Reshaping a minibinder against a YceI-like protein

The surface this binder covers is mostly loops, rich in methionine and dotted with a few charged side chains. It belongs to a YceI-like domain-containing protein from Propionibacteriaceae. All structures and binding effects described here come from computation, not measurement.

Target sequence: MTITPGIHEIGPDQGDLRLHTTCRGAMARMGHDLTLGVDTWRAKLDAGETVDACALRVTADLTTLRVVSSSGGAKPTTEEDHEQIIANAADSLGVATHPQLTYVSTSIGGTWDAGRVDGQLTLHGTTAPQSFDVRADGDAHVLTGTITQSHFGIKPFSAMMGALKLADEVAVEVRVVL

The starting minibinder, 74 residues long: SSEEYKKLLKEVRKDLKFLAYYFNLSLKSNKYIMEFWKELVRLIKDSGGEDIEYLKKKMQKVLVKLFEKLEKEQ

Modelled complex:
Amino acid sequence: MTITPGIHEIGPDQGDLRLHTTCRGAMARMGHDLTLGVDTWRAKLDAGETVDACALRVTADLTTLRVVSSSGGAKPTTEEDHEQIIANAADSLGVATHPQLTYVSTSIGGTWDAGRVDGQLTLHGTTAPQSFDVRADGDAHVLTGTITQSHFGIKPFSAMMGALKLADEVAVEVRVVL
Amino acid sequence: SSEEYKKLLKEVRKDLKFLAYYFNLSLKSNKYIMEFWKELVRLIKDSGGEDIEYLKKKMQKVLVKLFEKLEKEQ
């Protein structure tokens, strides 16, 4: 599977950007594992004739963060719970002052079926190295990786004097059909 | 300090309200919540000179114990 050389404009019409969170601590069982989505995002892929000639830039509007699904806990989440979850996430991420996530690749390698993107992620006003793996899955391209919140100065959500915490690691999955 | 004391009390009240909500209990009349509130207040008042992180660890253990008691009562 190859990508036609040239500029590809990619967004929510071509796929989804998802984040997966989990809970830690002595009271983790009262918490929920979450899948979050970002409704407004764009990616620009400048595809070369070879994988290593490609460049990727992504922006995501964190004001459009929402709960897609939840699992675990003693109770199902309600719409009121989802509102509180998003409010807490927005506070942790500093969305009021830093509403955008931006990623700019510095190198892309591997094969068209199994690649790796290295780059700089700007999140919460901090820029740090971040890598993702990319694989082909039928007609889709699936980008996956792990964002470590503390690397960006984000304090993961915490309650109960630390007995209930969001894991520092947040899984990212972007699935698109070009 | 007095400011740190006030912040910790506010956090404890918030945590206990969340537990009452989670277990569908009355914050005001549940005997375990009231008993553990008094213990948490005592820990804060008796802390004098203690490192704040050490105090928070002690309070965490009390909250975990309360959670476990409330689970058994369900």

On the binder's first helix, F18, L19 and Y22 lie against target M30, and D15 hydrogen-bonds to the backbone of target M160. On its third helix, L63 covers target M160 and M161, while E71 forms a salt bridge with target R29. Each round mutates the best design so far, called the reference, and is compared with it.

Round 1 introduces Y22E/L63Y, and predicted affinity rises. The binder's Y22 rested on target M30 and A74; glutamate keeps the methionine contact and adds a hydrogen bond to target H32. Y63 covers the same methionines as leucine did, with an aromatic face that suits their sulfur-containing side chains. Binder Y21 also gains a hydrogen bond to target D81. Either mutation could be responsible, and both enter the reference.

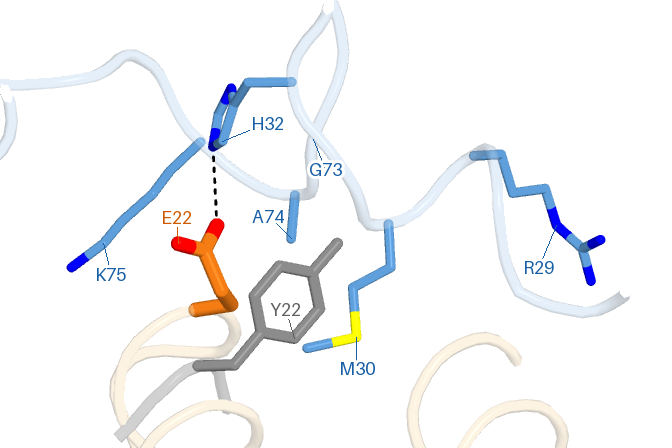
Y22E, with the old side chain gray, the new one orange, and target residues including M30, H32 and A74 blue. Only one of the repeated predictions is pictured each time, with dashes for its possible hydrogen bonds; the description keeps to bonds found in a majority of the models.

In round 2, F18M/F23Y/L55V ranks higher. Flexible M18 keeps target M160 but trades target M30 and L164 for F157. Y23 reaches target M30 as well as A74, and position 55 has no lasting contact before or after. Binder L19 now touches target M27, and E22 gains a hydrogen bond to the backbone of target A74. The credit cannot be divided, and all three mutations carry forward.

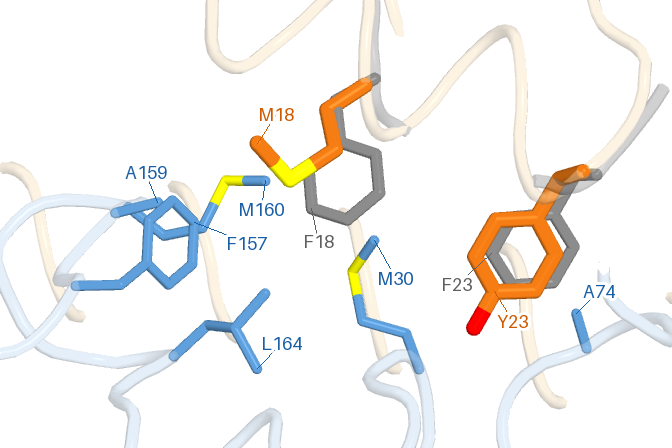
F18M and F23Y among target M30, A74, F157 and M160.

Round 3, E11R/L19V, leaves predicted affinity about level. Arginine settles against target M161, which glutamate only grazed, while the shorter valine loses target M27 but holds M30 and M160. Both may be tolerated, or their effects may cancel. The reference stays.

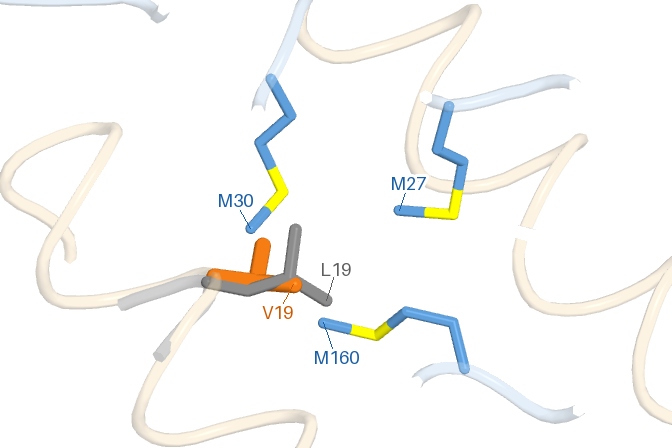
L19V beside target M27, M30 and M160.

With D15E/E22F in round 4, predicted affinity falls sharply. E15 preserves aspartate's contacts with target M160. F22 still fills its site but cannot make glutamate's hydrogen bonds to target H32 and the backbone of A74 and K75, which is the likelier cause.

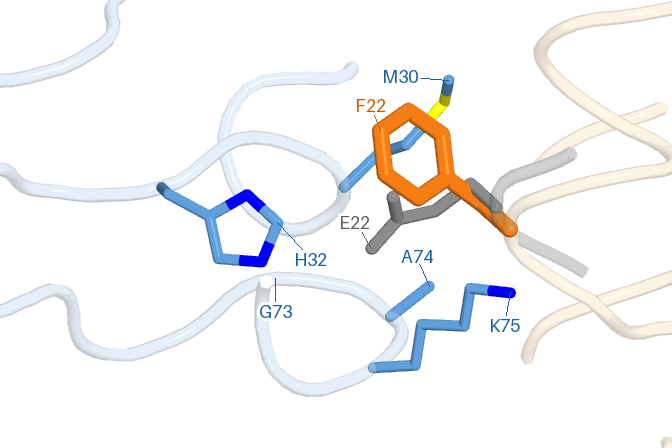
E22F beside target H32, A74 and K75.

Round 5 tries E11Y/E22N/Y23W, which is far inferior by the score. W23 keeps tyrosine's partners, and Y11 finds no steady one. Asparagine is polar but shorter than glutamate and uncharged, and N22 retains only target M30. Polarity alone seems insufficient here.

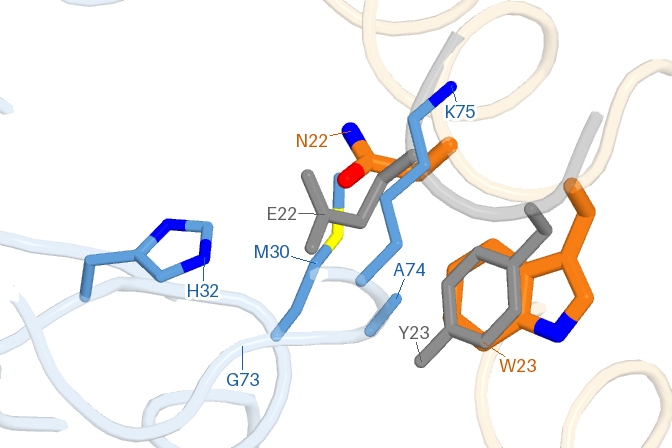
E22N and Y23W near target M30, H32 and A74.

E22L/K56M, in round 6, is predicted to diminish binding greatly. Leucine's side chain cannot replace the hydrogen bonds of E22, and methionine replaces a lysine that lay against target M161. The variant cannot be placed reliably on the target, so any structural explanation is conjecture.

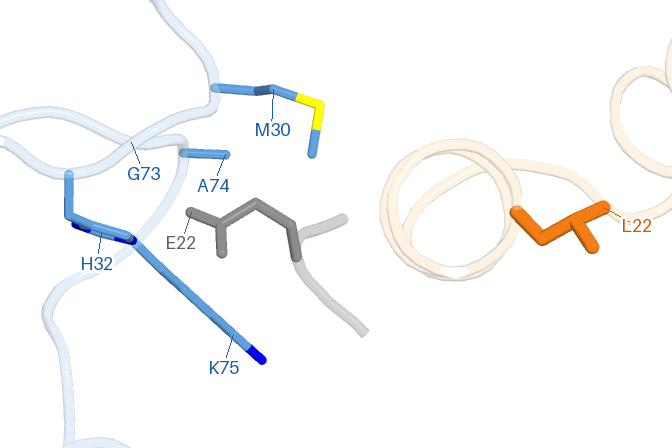
E22L laid onto the reference pose, near target H32, A74 and K75.

Round 7 brings L19M/E22Y and ranks lower. M19 touches the same target methionines as leucine. Y22 lies against target M30, H32, A74 and K75 without hydrogen-bonding to them, suggesting again that bulk is a poor substitute for the carboxylate.

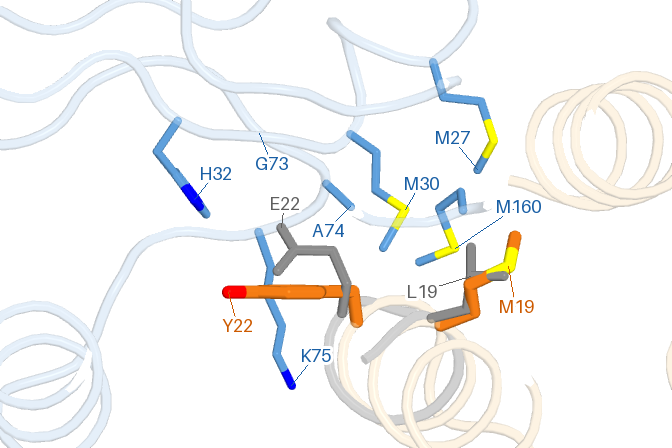
E22Y and L19M with target M27, M30, H32 and M160.

For L19Q/E22F/F67W in round 8, predicted affinity is much lower. The mutations put a polar amide at a methionine-facing position, remove the carboxylate and enlarge a ring that sat on target M27, R29 and M30. With no trustworthy model of this complex, the cause remains open.

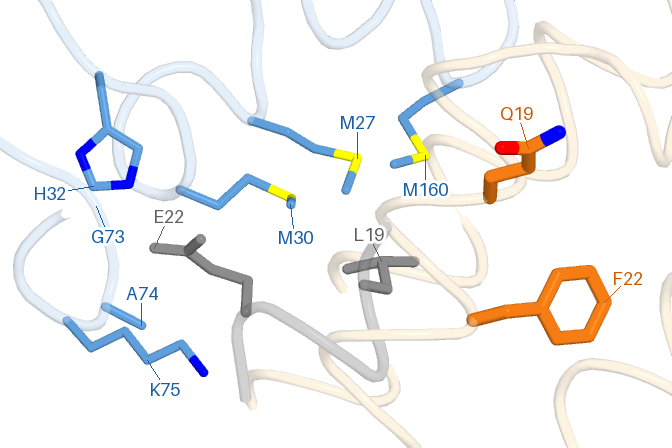
E22F and L19Q laid onto the reference pose, near target M30, H32 and M160.

Round 9 combines Y21I/E22Y/Y63F and ranks far lower. I21 loses tyrosine's hydrogen bonds to target K75 and D81. Y22 bonds to the backbone of target A74, but not to H32 or K75, while F63 keeps its methionine partners. Losing polar links at adjacent positions plausibly explains the size of the drop.

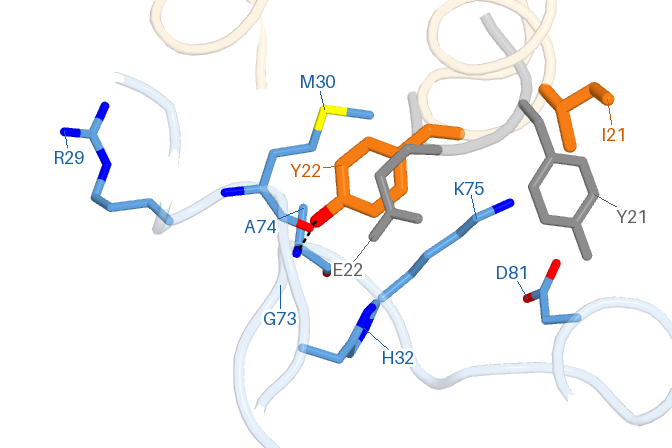
E22Y and Y21I near target H32, A74, K75 and D81.

In round 10, Y21H/K58E/Y63F ranks about the same and is not adopted. Unlike isoleucine, histidine preserves the hydrogen bonds to target K75 and D81. Position 58 makes no steady contact, and F63 still covers target M160 and M161, so the hydroxyl of binder Y63 looks dispensable.

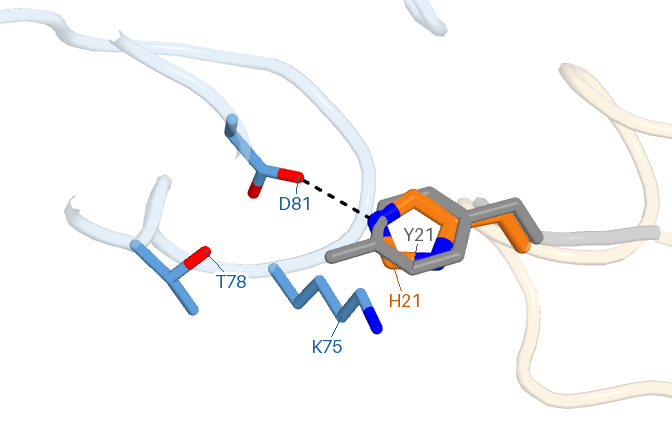
Y21H beside target K75, T78 and D81.

Round 11 tests L19A/Y21H/Q60F, and predicted affinity falls. Alanine hardly reaches the methionines that leucine covered. F60 rests on target G162 and A163 but forfeits glutamine's hydrogen bond to the backbone of target M161. Since H21 keeps its hydrogen bonds, the other two mutations are the likelier causes.

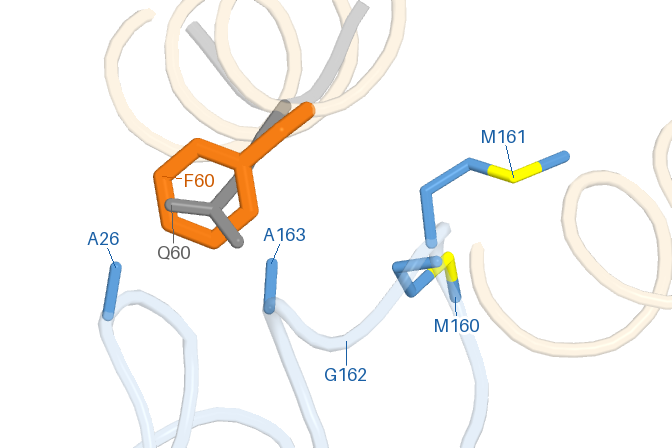
Q60F beside target M161, G162 and A163.

Y63N/E71L in round 12 proves far inferior by the score. N63 touches target M27 and hydrogen-bonds to the backbone of target M160, but gives up the ring's packing against M160 and M161. L71 touches target R29 without being able to pair with its charge. Either loss could matter.

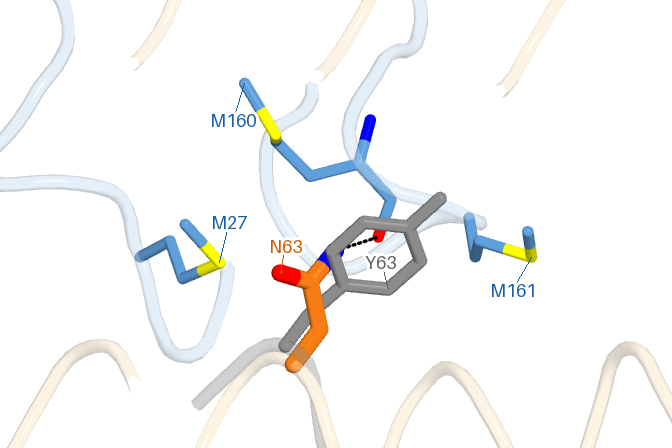
Y63N among target M27, M160 and M161.

Round 13, L19A/Q60M, is predicted to diminish binding. M60 stretches along target M161, G162 and A163 but lacks glutamine's hydrogen bond, and A19 again falls short of its neighbors. The added nonpolar contact apparently does not make up for what is lost.

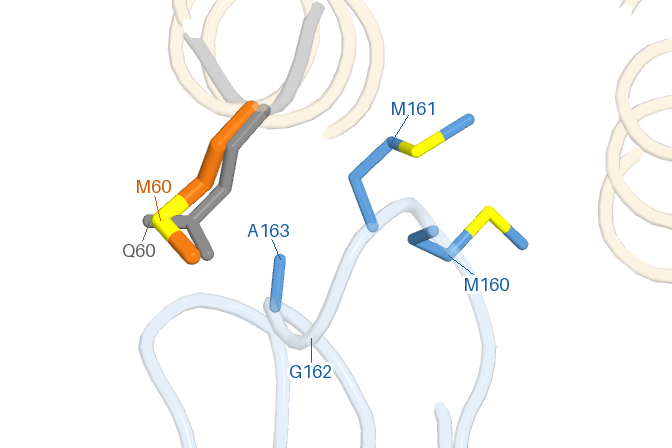
Q60M beside target M161, G162 and A163.

Under Q60K/F67Y in round 14, predicted affinity is essentially unchanged, and the reference stands. K60 loses the hydrogen bond to target M161, and Y67 keeps target M27 and M30 while letting go of R29. The bond made by binder Q60 thus seems expendable, which points toward L19A in rounds 11 and 13.

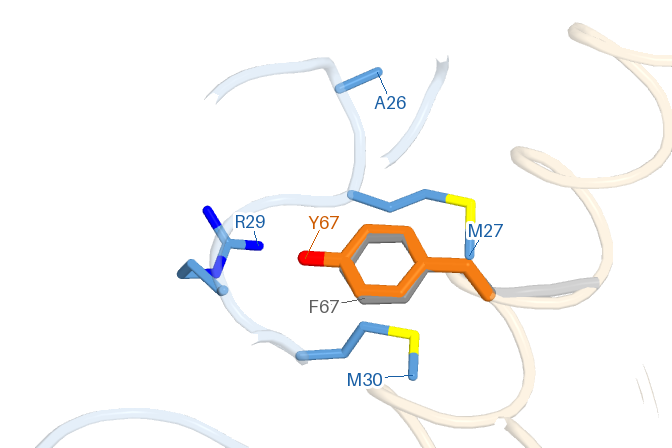
F67Y near target M27, R29 and M30.

Round 15 pairs D15N/Y21H and roughly ties with the reference, so neither is kept. N15 stays against target M160 without the backbone hydrogen bond, apparently at little cost. H21 again bonds to target K75 and D81.

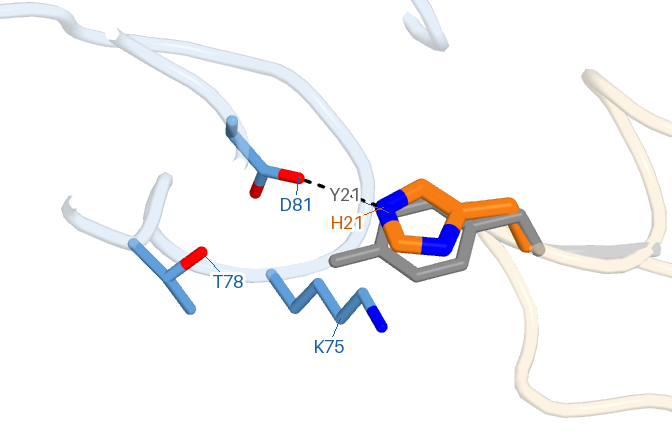
Y21H with target K75, T78 and D81.

In round 16, D15E/Y23M/V64Y ranks far lower. The mutations lengthen the acid beside target M160, remove a ring from target M30 and A74, and add bulk at target M27. Crowding is conceivable, but no dependable binding geometry emerges to explain the result.

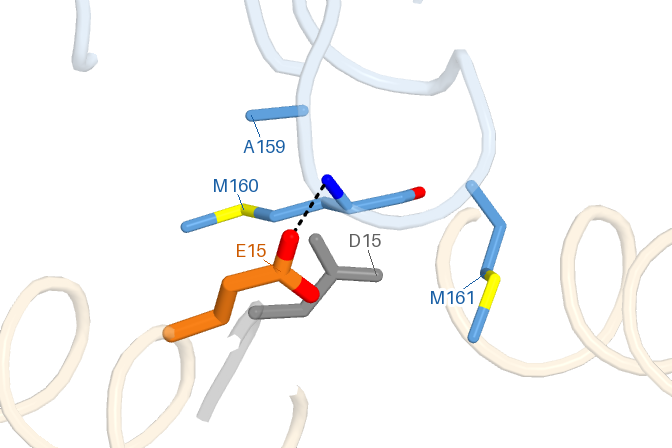
D15E near target A159, M160 and M161.

Round 17 makes E11N/L19A, and predicted affinity is lower. Position 11 has little contact either way, whereas alanine loses target M27 and only brushes M30 and M160. Every variant with A19 ranks lower while the one with V19 holds level, suggesting that this site needs more nonpolar bulk than a methyl group.

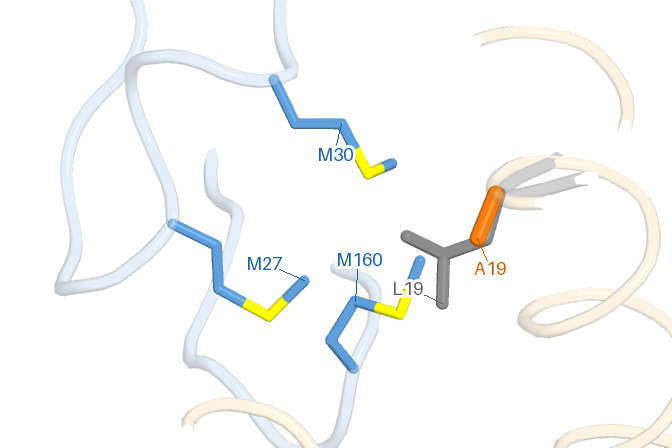
L19A beside target M27, M30 and M160.

The best design overall is the reference from round 2, carrying F18M/Y22E/F23Y/L55V/L63Y. It ranks far higher than the start, and its interface is modelled with confidence.

Its sequence: SSEEYKKLLKEVRKDLKMLAYEYNLSLKSNKYIMEFWKELVRLIKDSGGEDIEYVKKKMQKVYVKLFEKLEKEQ

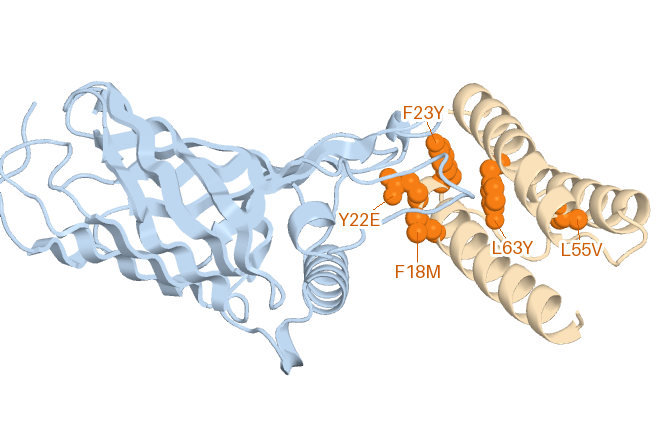
The whole final complex, with the target pale blue, the binder pale orange and side chains that differ from the start as orange spheres.

Against this target, the predictions favor a polar anchor beside a broad nonpolar patch. The anchor is binder E22, whose carboxylate reaches target H32 and the backbone of A74 and K75. Every variant that replaces it ranks lower, although each carries other mutations too. Next to it, position 21 suits tyrosine or histidine, either of which can hydrogen-bond to target D81.

For the target's methionines, the predictions favor a medium nonpolar side chain such as leucine at binder position 19 and an aromatic ring at 63, accompanied by M18, Y23 and a ring at 67. E71 is worth keeping opposite target R29, though its contribution is not isolated. Binder positions 11, 15, 58 and 60 appear more forgiving. The changes to avoid are aromatic, aliphatic or shorter neutral replacements for E22, alanine at 19, isoleucine at 21, and a small polar residue at 63 combined with loss of the salt bridge.